# Fitting a two-helix minibinder to a PepSY-like protein

The target is a beta-lactamase-inhibitor-like, PepSY-like domain-containing protein from Chitinophagaceae, possibly just one domain of it. Its site combines a helical patch with neighbouring loops and strands.

Target sequence: MKFLLVTLISVLSLVNTKAQASDDVNVSAAVLASFHSAFKNASDVKWKTSGDYYKADFVVNEQYVTAYYDDNASLVAVTRNINSYQLPVTLQTKLKASYEKYWISDLFELSNENGVSYYVTVENGDTKITLKSANASDWNVYQKQNKS

Starting binder, 68 residues: DEEEDLLLDLSMFLWELKGMRRRMEYDLRKAREKGDEELERWLVEYFKKEAKRMYKSFMRELRERRKR

A model of the two together, with the target as the first chain:
Amino acid sequence: MKFLLVTLISVLSLVNTKAQASDDVNVSAAVLASFHSAFKNASDVKWKTSGDYYKADFVVNEQYVTAYYDDNASLVAVTRNINSYQLPVTLQTKLKASYEKYWISDLFELSNENGVSYYVTVENGDTKITLKSANASDWNVYQKQNKS
Amino acid sequence: DEEEDLLLDLSMFLWELKGMRRRMEYDLRKAREKGDEELERWLVEYFKKEAKRMYKSFMRELRERRKR
């Protein structure tokens, strides 16, 4: 899952970061070649399978990035963990206004064939809400969980 | 407008810091309720590092935006 930063915070409320498993996965030569061509400065690269995809988690310019490849070695999606001030301005102001008393536990940009979308998870002691924006203007509830 | 952009950047950063403080208070309370002193100590160190990281990231963003 995403996030080294945010997943660690959530995992740490329940589980130690030392318990993160690293998977061995056999990544095809075609996928590896495509990855190295696209992300020349990547470090700390870790490969997993995720559903029907190969998933590379890595670091570029101190940002956590995930790249998803299908079995034809096509790059089908990229996510990049960002800070709130890297969001489009309309999303920044709406997020703060609607969720002022929450904290951000995950925030990433997703790029795929349909364009760019944003996902933010906000929490308080009682609830965890993931919002999605596909238009850089509006947040819509994607998922909501009560923490009990 | 450069002044408006700076005020918004600062507003967002301060909101994120306040959120991190609320998360820290919540996590520490949960650790204390369990009597888990090792987790409590780890959480204090974690949030110290996270605050430094957030500050450095914000200052870098301000410098990069001013160059544009």

Every structure and binding outcome here is a prediction, with no experimental measurement behind it. Each step makes substitutions in the parent sequence, the best design so far, and is compared with it.

## The binder's helices and the target's helical patch

What happens when M12V, R22H and Y26H in helix 1 join Y46Q in helix 2? The variant is predicted to bind far worse. In the parent, Met12 rests against the target's Gln92 and Lys96, Arg22 hydrogen-bonds to the backbone of Glu100 and Tyr102, and Tyr26 lies on Trp103 and Gly125. Tyr46 has no stable contact. Shorter side chains may not reach these partners, but no reliable pose emerges to show which change matters.

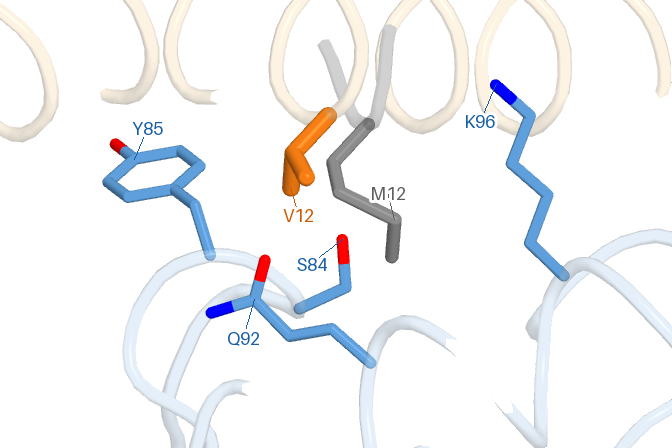
M12V near target Ser84, Tyr85, Gln92 and Lys96, with the old side chain gray, the new one orange and target residues blue. Dashes in these pictures mark polar contacts in a single prediction; a bond that most other predictions lack is treated as absent in the text.

How do W15M, E16M, R22Y and R65L fare together? Predicted binding is greatly reduced, and the binder's placement becomes uncertain. The parent's Trp15 sits against target Leu95, Lys96, Glu100 and Ile104, while its Glu16 hydrogen-bonds to Ser84 and its Arg65 to the Tyr85 backbone. Arg22's partners are at stake too. Losing a large ring and several polar groups at once is a plausible cause.

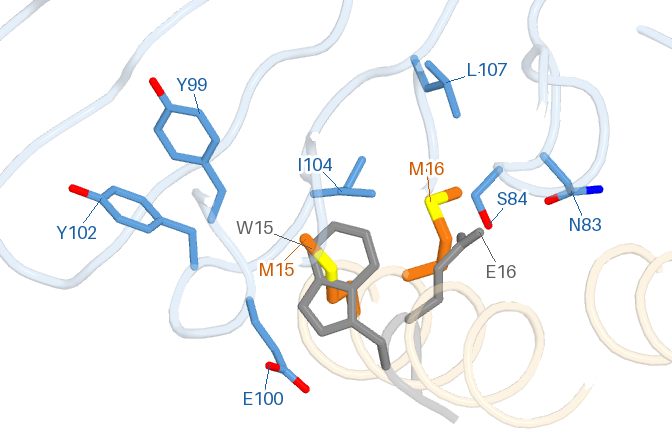
W15M and E16M near target Asn83, Ser84, Tyr99, Glu100, Tyr102, Ile104 and Leu107.

What does M12S do alone? It is predicted to diminish binding sharply. The binder docks differently, with residue 12 leaving the target's Gln92 and Lys96 for Trp103. Methionine's packing may help hold the starting arrangement.

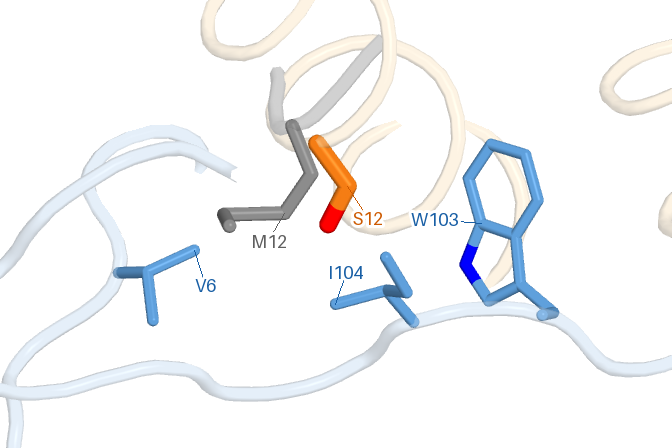
M12S near target Val6, Trp103 and Ile104, with the old binder laid onto the new pose.

How does M54L, in helix 2, compare? It is predicted to bind much worse, with no dependable pose. The parent's Met54 only grazes target Tyr85, so its contacts do not explain the loss.

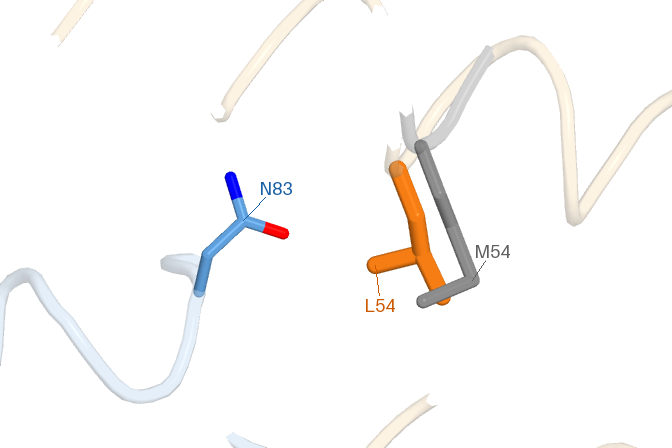
M54L near target Asn83, with the variant laid onto the earlier design's pose.

And M12Q? Predicted binding is essentially unchanged, and the parent stays. The pose differs, however: Gln12 lies against target Trp103 and Ile104 instead of Gln92 and Lys96. A similar outcome need not mean that glutamine does methionine's job.

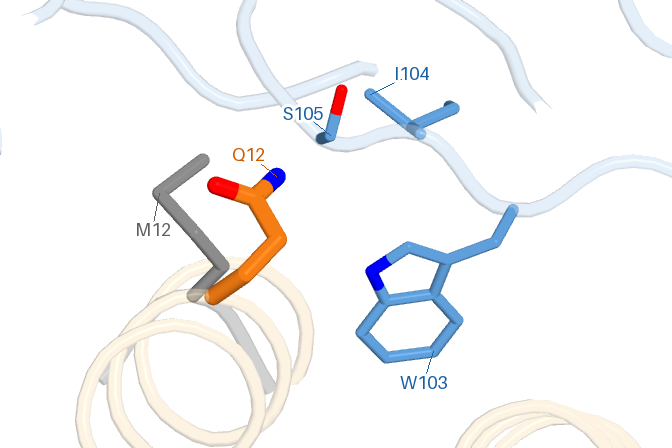
M12Q near target Trp103, Ile104 and Ser105, with the old binder laid onto the new pose.

What follows from L8A, M12F, R22H and L39F? The set is predicted to bind far worse and yields no trustworthy pose. Alanine trims the parent's Leu8, which covers target Val89 and Thr93, while rings replace the flexible Met12 and Arg22. Leu39, in helix 2, has no lasting target contact. No single substitution can be blamed.

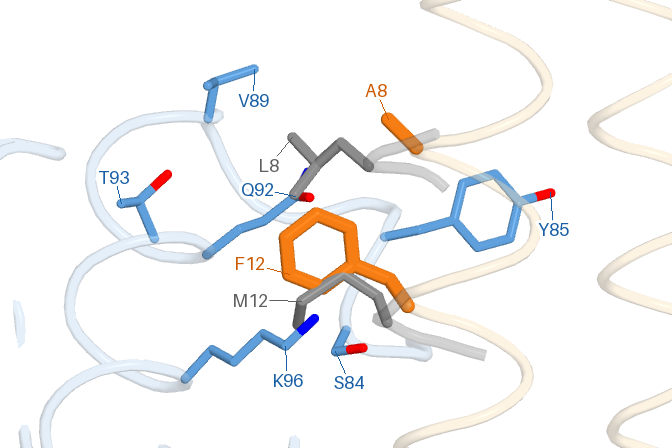
M12F and L8A near target Ser84, Tyr85, Val89, Gln92, Thr93 and Lys96.

What is the effect of E16S with L43E, Y46A and R65L in helix 2? Predicted binding is reduced. The binder's Ser16 still hydrogen-bonds to target Ser84, but lacks glutamate's backbone bond and its packing on Ser84 and Ile104. Leu65 cannot donate arginine's bond to Tyr85. These losses may explain the result, though binder positions 43 and 46, which stay clear of the target, could affect the fold.

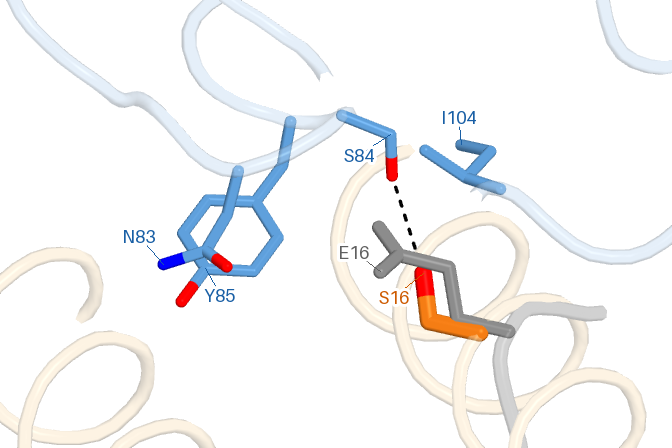
E16S near target Asn83, Ser84, Tyr85 and Ile104.

Where does M12A lead? It is predicted to diminish binding greatly, leaving the pose unresolved. A methyl group probably cannot replace methionine's packing on target Gln92 and Lys96, and it offers no hydrogen bond in exchange.

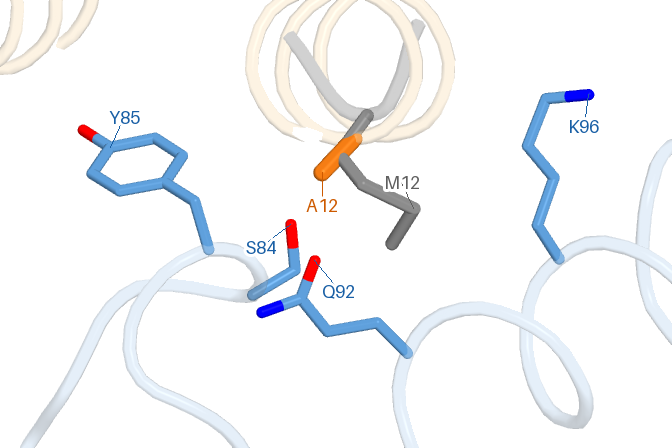
M12A near target Ser84, Tyr85, Gln92 and Lys96, with the variant laid onto the earlier design's pose.

What about D9A, M12S, R22Y and E50Q together? This combination is predicted to bind better and becomes the parent sequence. The binder's Ser12 now nestles against target Ser84 and Tyr85 and hydrogen-bonds to Gln92 and Lys96. Tyr22 gives up arginine's backbone bonds but stays against Lys101. Ala9 brushes Tyr85, as aspartate did, and also Gln92, while position 50 still has no steady contact.

Nearby, the binder's Leu8 gains target Gln92, Trp15 trades packing on Glu100 for Ser84, and Glu16 adds a bond to Asn83. Since M12S alone lowers predicted binding, serine apparently needs one or more of its companions to suit this polar patch.

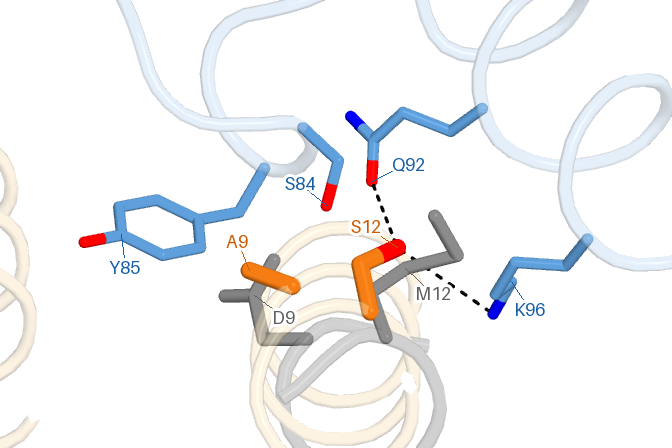
M12S and D9A near target Ser84, Tyr85, Gln92 and Lys96.

## Around the target's Ser84 and Tyr85

How does this parent respond to S12E, R23M, K34W and R65L? Predicted binding is greatly reduced, with no convincing pose. Glutamate may be too long for the space Ser12 occupies, despite the target's positive Lys96. The set also alters Arg23, which lies on target Trp103, and removes Arg65's bond to Tyr85. Lys34 has no regular partner on the target. The cause cannot be isolated.

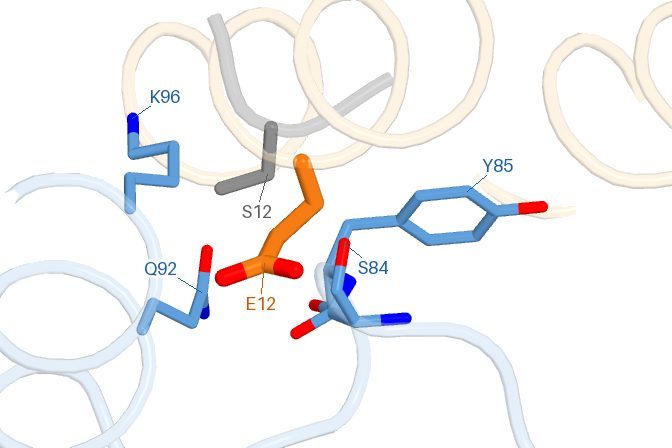
S12E near target Ser84, Tyr85, Gln92 and Lys96, with the variant laid onto the earlier design's pose.

What does R65M do on its own? It is predicted to bind worse. Methionine cannot donate arginine's hydrogen bond to the target's Tyr85 backbone, and finds no other steady contact. The binder's Tyr22 moves from Lys101 to Trp103, Glu16 packs against Asn83, and Arg53 bonds to the Glu62 backbone, apparently without compensating. A donor at 65 seems valuable, consistent with the losses in every set containing R65L.

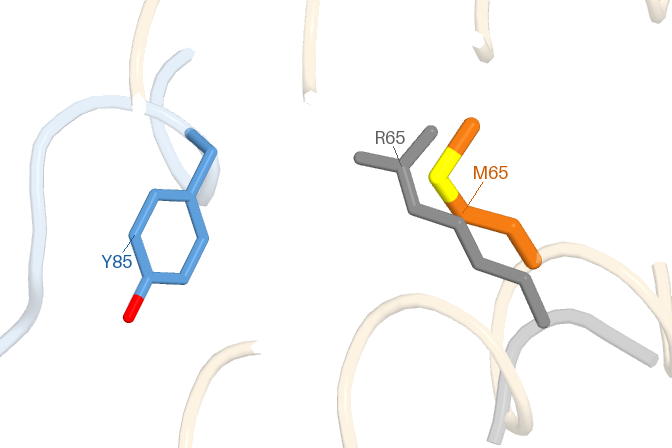
R65M near target Tyr85.

What comes of S12A, F13Y, L39F and F58H? They are predicted to diminish binding severely, and no clear pose remains. Alanine removes Ser12's hydroxyl, while the binder's Phe13 and Phe58, both against target Tyr85, become more polar. Either effect could matter, as could the larger residue at 39, which has no steady target contact in the parent.

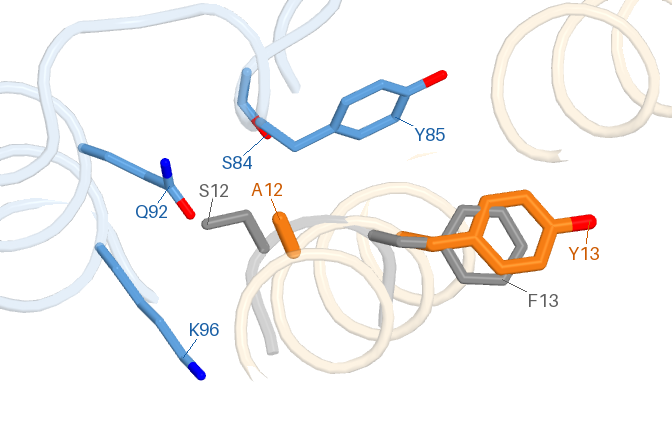
S12A and F13Y near target Ser84, Tyr85, Gln92 and Lys96.

How do E16A, K18T, F58Y and R60D compare? The variant is predicted to bind far worse. Ala16 only skims target Ser84, losing glutamate's bonds to it and Asn83. Thr18 drops the salt bridge to Glu100, and Asp60 drops the bonds to Asn61. Ser12 also loses its bond to Lys96, though its backbone gains one to Ser84. Tyr58 keeps the contacts with Tyr85, so the polar losses are the likelier cause.

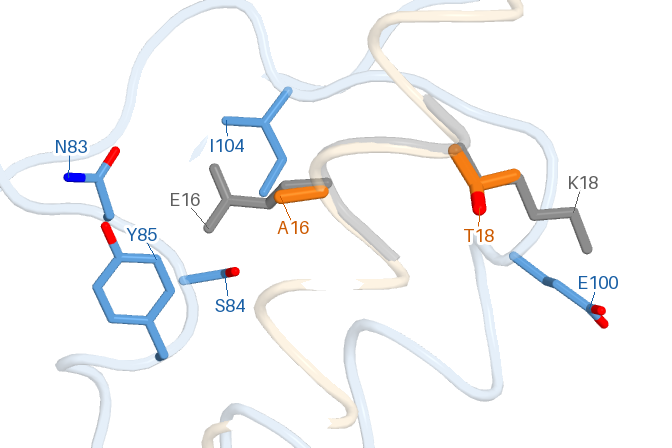
E16A and K18T near target Asn83, Ser84, Tyr85, Glu100 and Ile104.

## Along binder helix 1

What does L8V change? It is predicted to boost binding and is carried forward as the parent. Val8 keeps leucine's packing on target Val89 and Gln92, while its backbone gains a hydrogen bond to Lys96. The binder's Asp5 also reaches Val89. The shorter hydrophobic side chain may let this end of the helix sit closer.

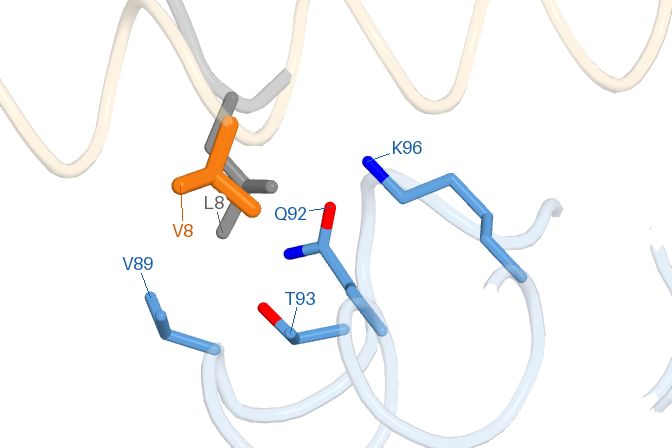
L8V near target Val89, Gln92, Thr93 and Lys96.

What happens with Y22R, which restores the starting residue? Predicted binding is greatly reduced. The pose shifts, and Arg22 meets target Tyr64 where tyrosine lay on Lys101. The binder's Ser12 loses Lys96, and Trp15 loses Tyr99. Arginine is workable in the starting design, so tyrosine seems to support this particular arrangement. That fits the poor prediction for M12S alone, which also pairs Ser12 with Arg22.

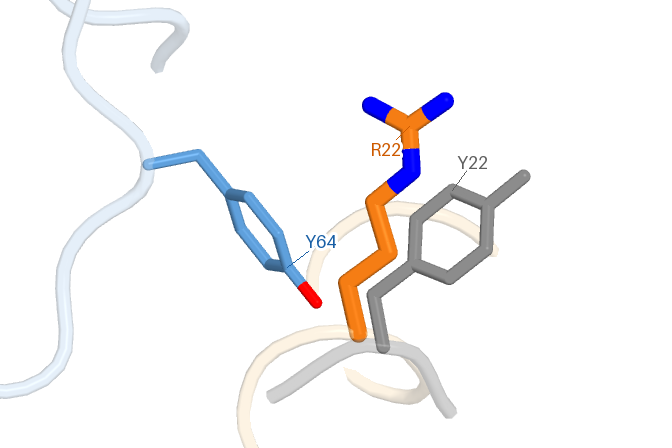
Y22R near target Tyr64, with the old binder laid onto the new pose.

How does E16Y fare? It is predicted to bind much worse. Tyr16 still touches target Ile104 but loses glutamate's packing and hydrogen bonds at Asn83 and Ser84. The binder's Val8 and Ser12 both lose Lys96, despite new packing of Ser12 on Gln92 and Met54 on Asn83. A bulky ring seems a poor replacement for a carboxylate among these donors.

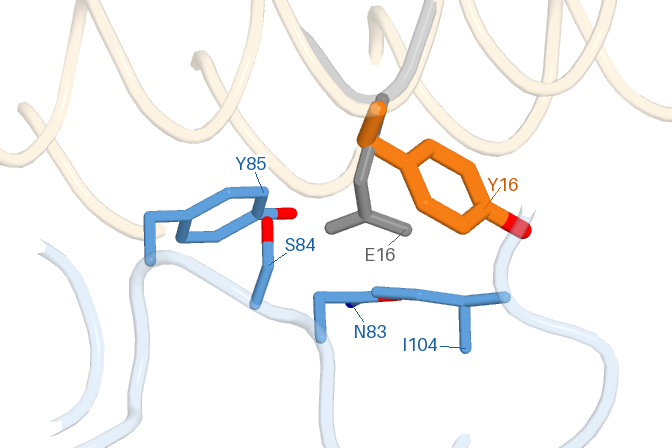
E16Y near target Asn83, Ser84, Tyr85 and Ile104.

## The whole interface

The best design carries L8V, D9A, M12S, R22Y and E50Q. It is predicted to bind far better than the start, and its modelled interface is confident.

Final sequence: DEEEDLLVALSSFLWELKGMRYRMEYDLRKAREKGDEELERWLVEYFKKQAKRMYKSFMRELRERRKR

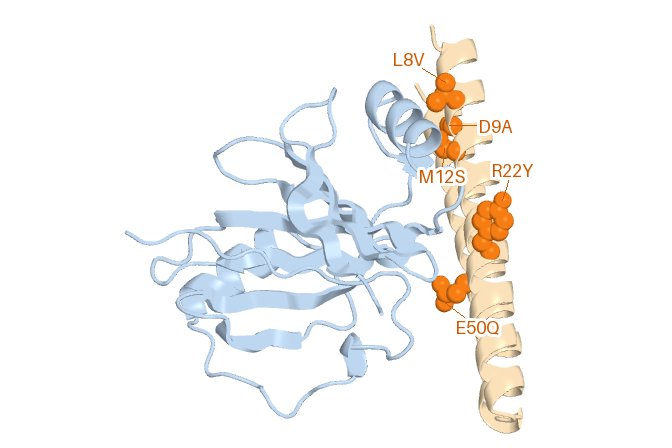
The final complex, with the target pale blue, the binder pale orange and side chains that differ from the start as orange spheres.

On binder helix 1, the predictions favor a compact hydrophobic Val8 against target Val89 and Gln92, and Glu16 bonding to Asn83 and Ser84. They favor a small, polar Ser12 at Gln92 and Lys96 when accompanied by an aromatic Tyr22 on Lys101. On helix 2, they favor Arg65 as a donor to the Tyr85 backbone, and Met54 over leucine.

Other modelled contacts look worth keeping, though none is tested alone. The binder's Trp15 covers target Leu95, Lys96, Tyr99 and Ile104, its Phe13 and Phe58 flank Tyr85, and its Arg23 and Tyr26 lie on Trp103. Its Lys18 and Arg60 supply positive charges for the target's Glu100 and Glu62.

The predictions argue against alanine at binder position 12, Ser12 paired with Arg22, tyrosine at 16, and a nonpolar side chain at 65.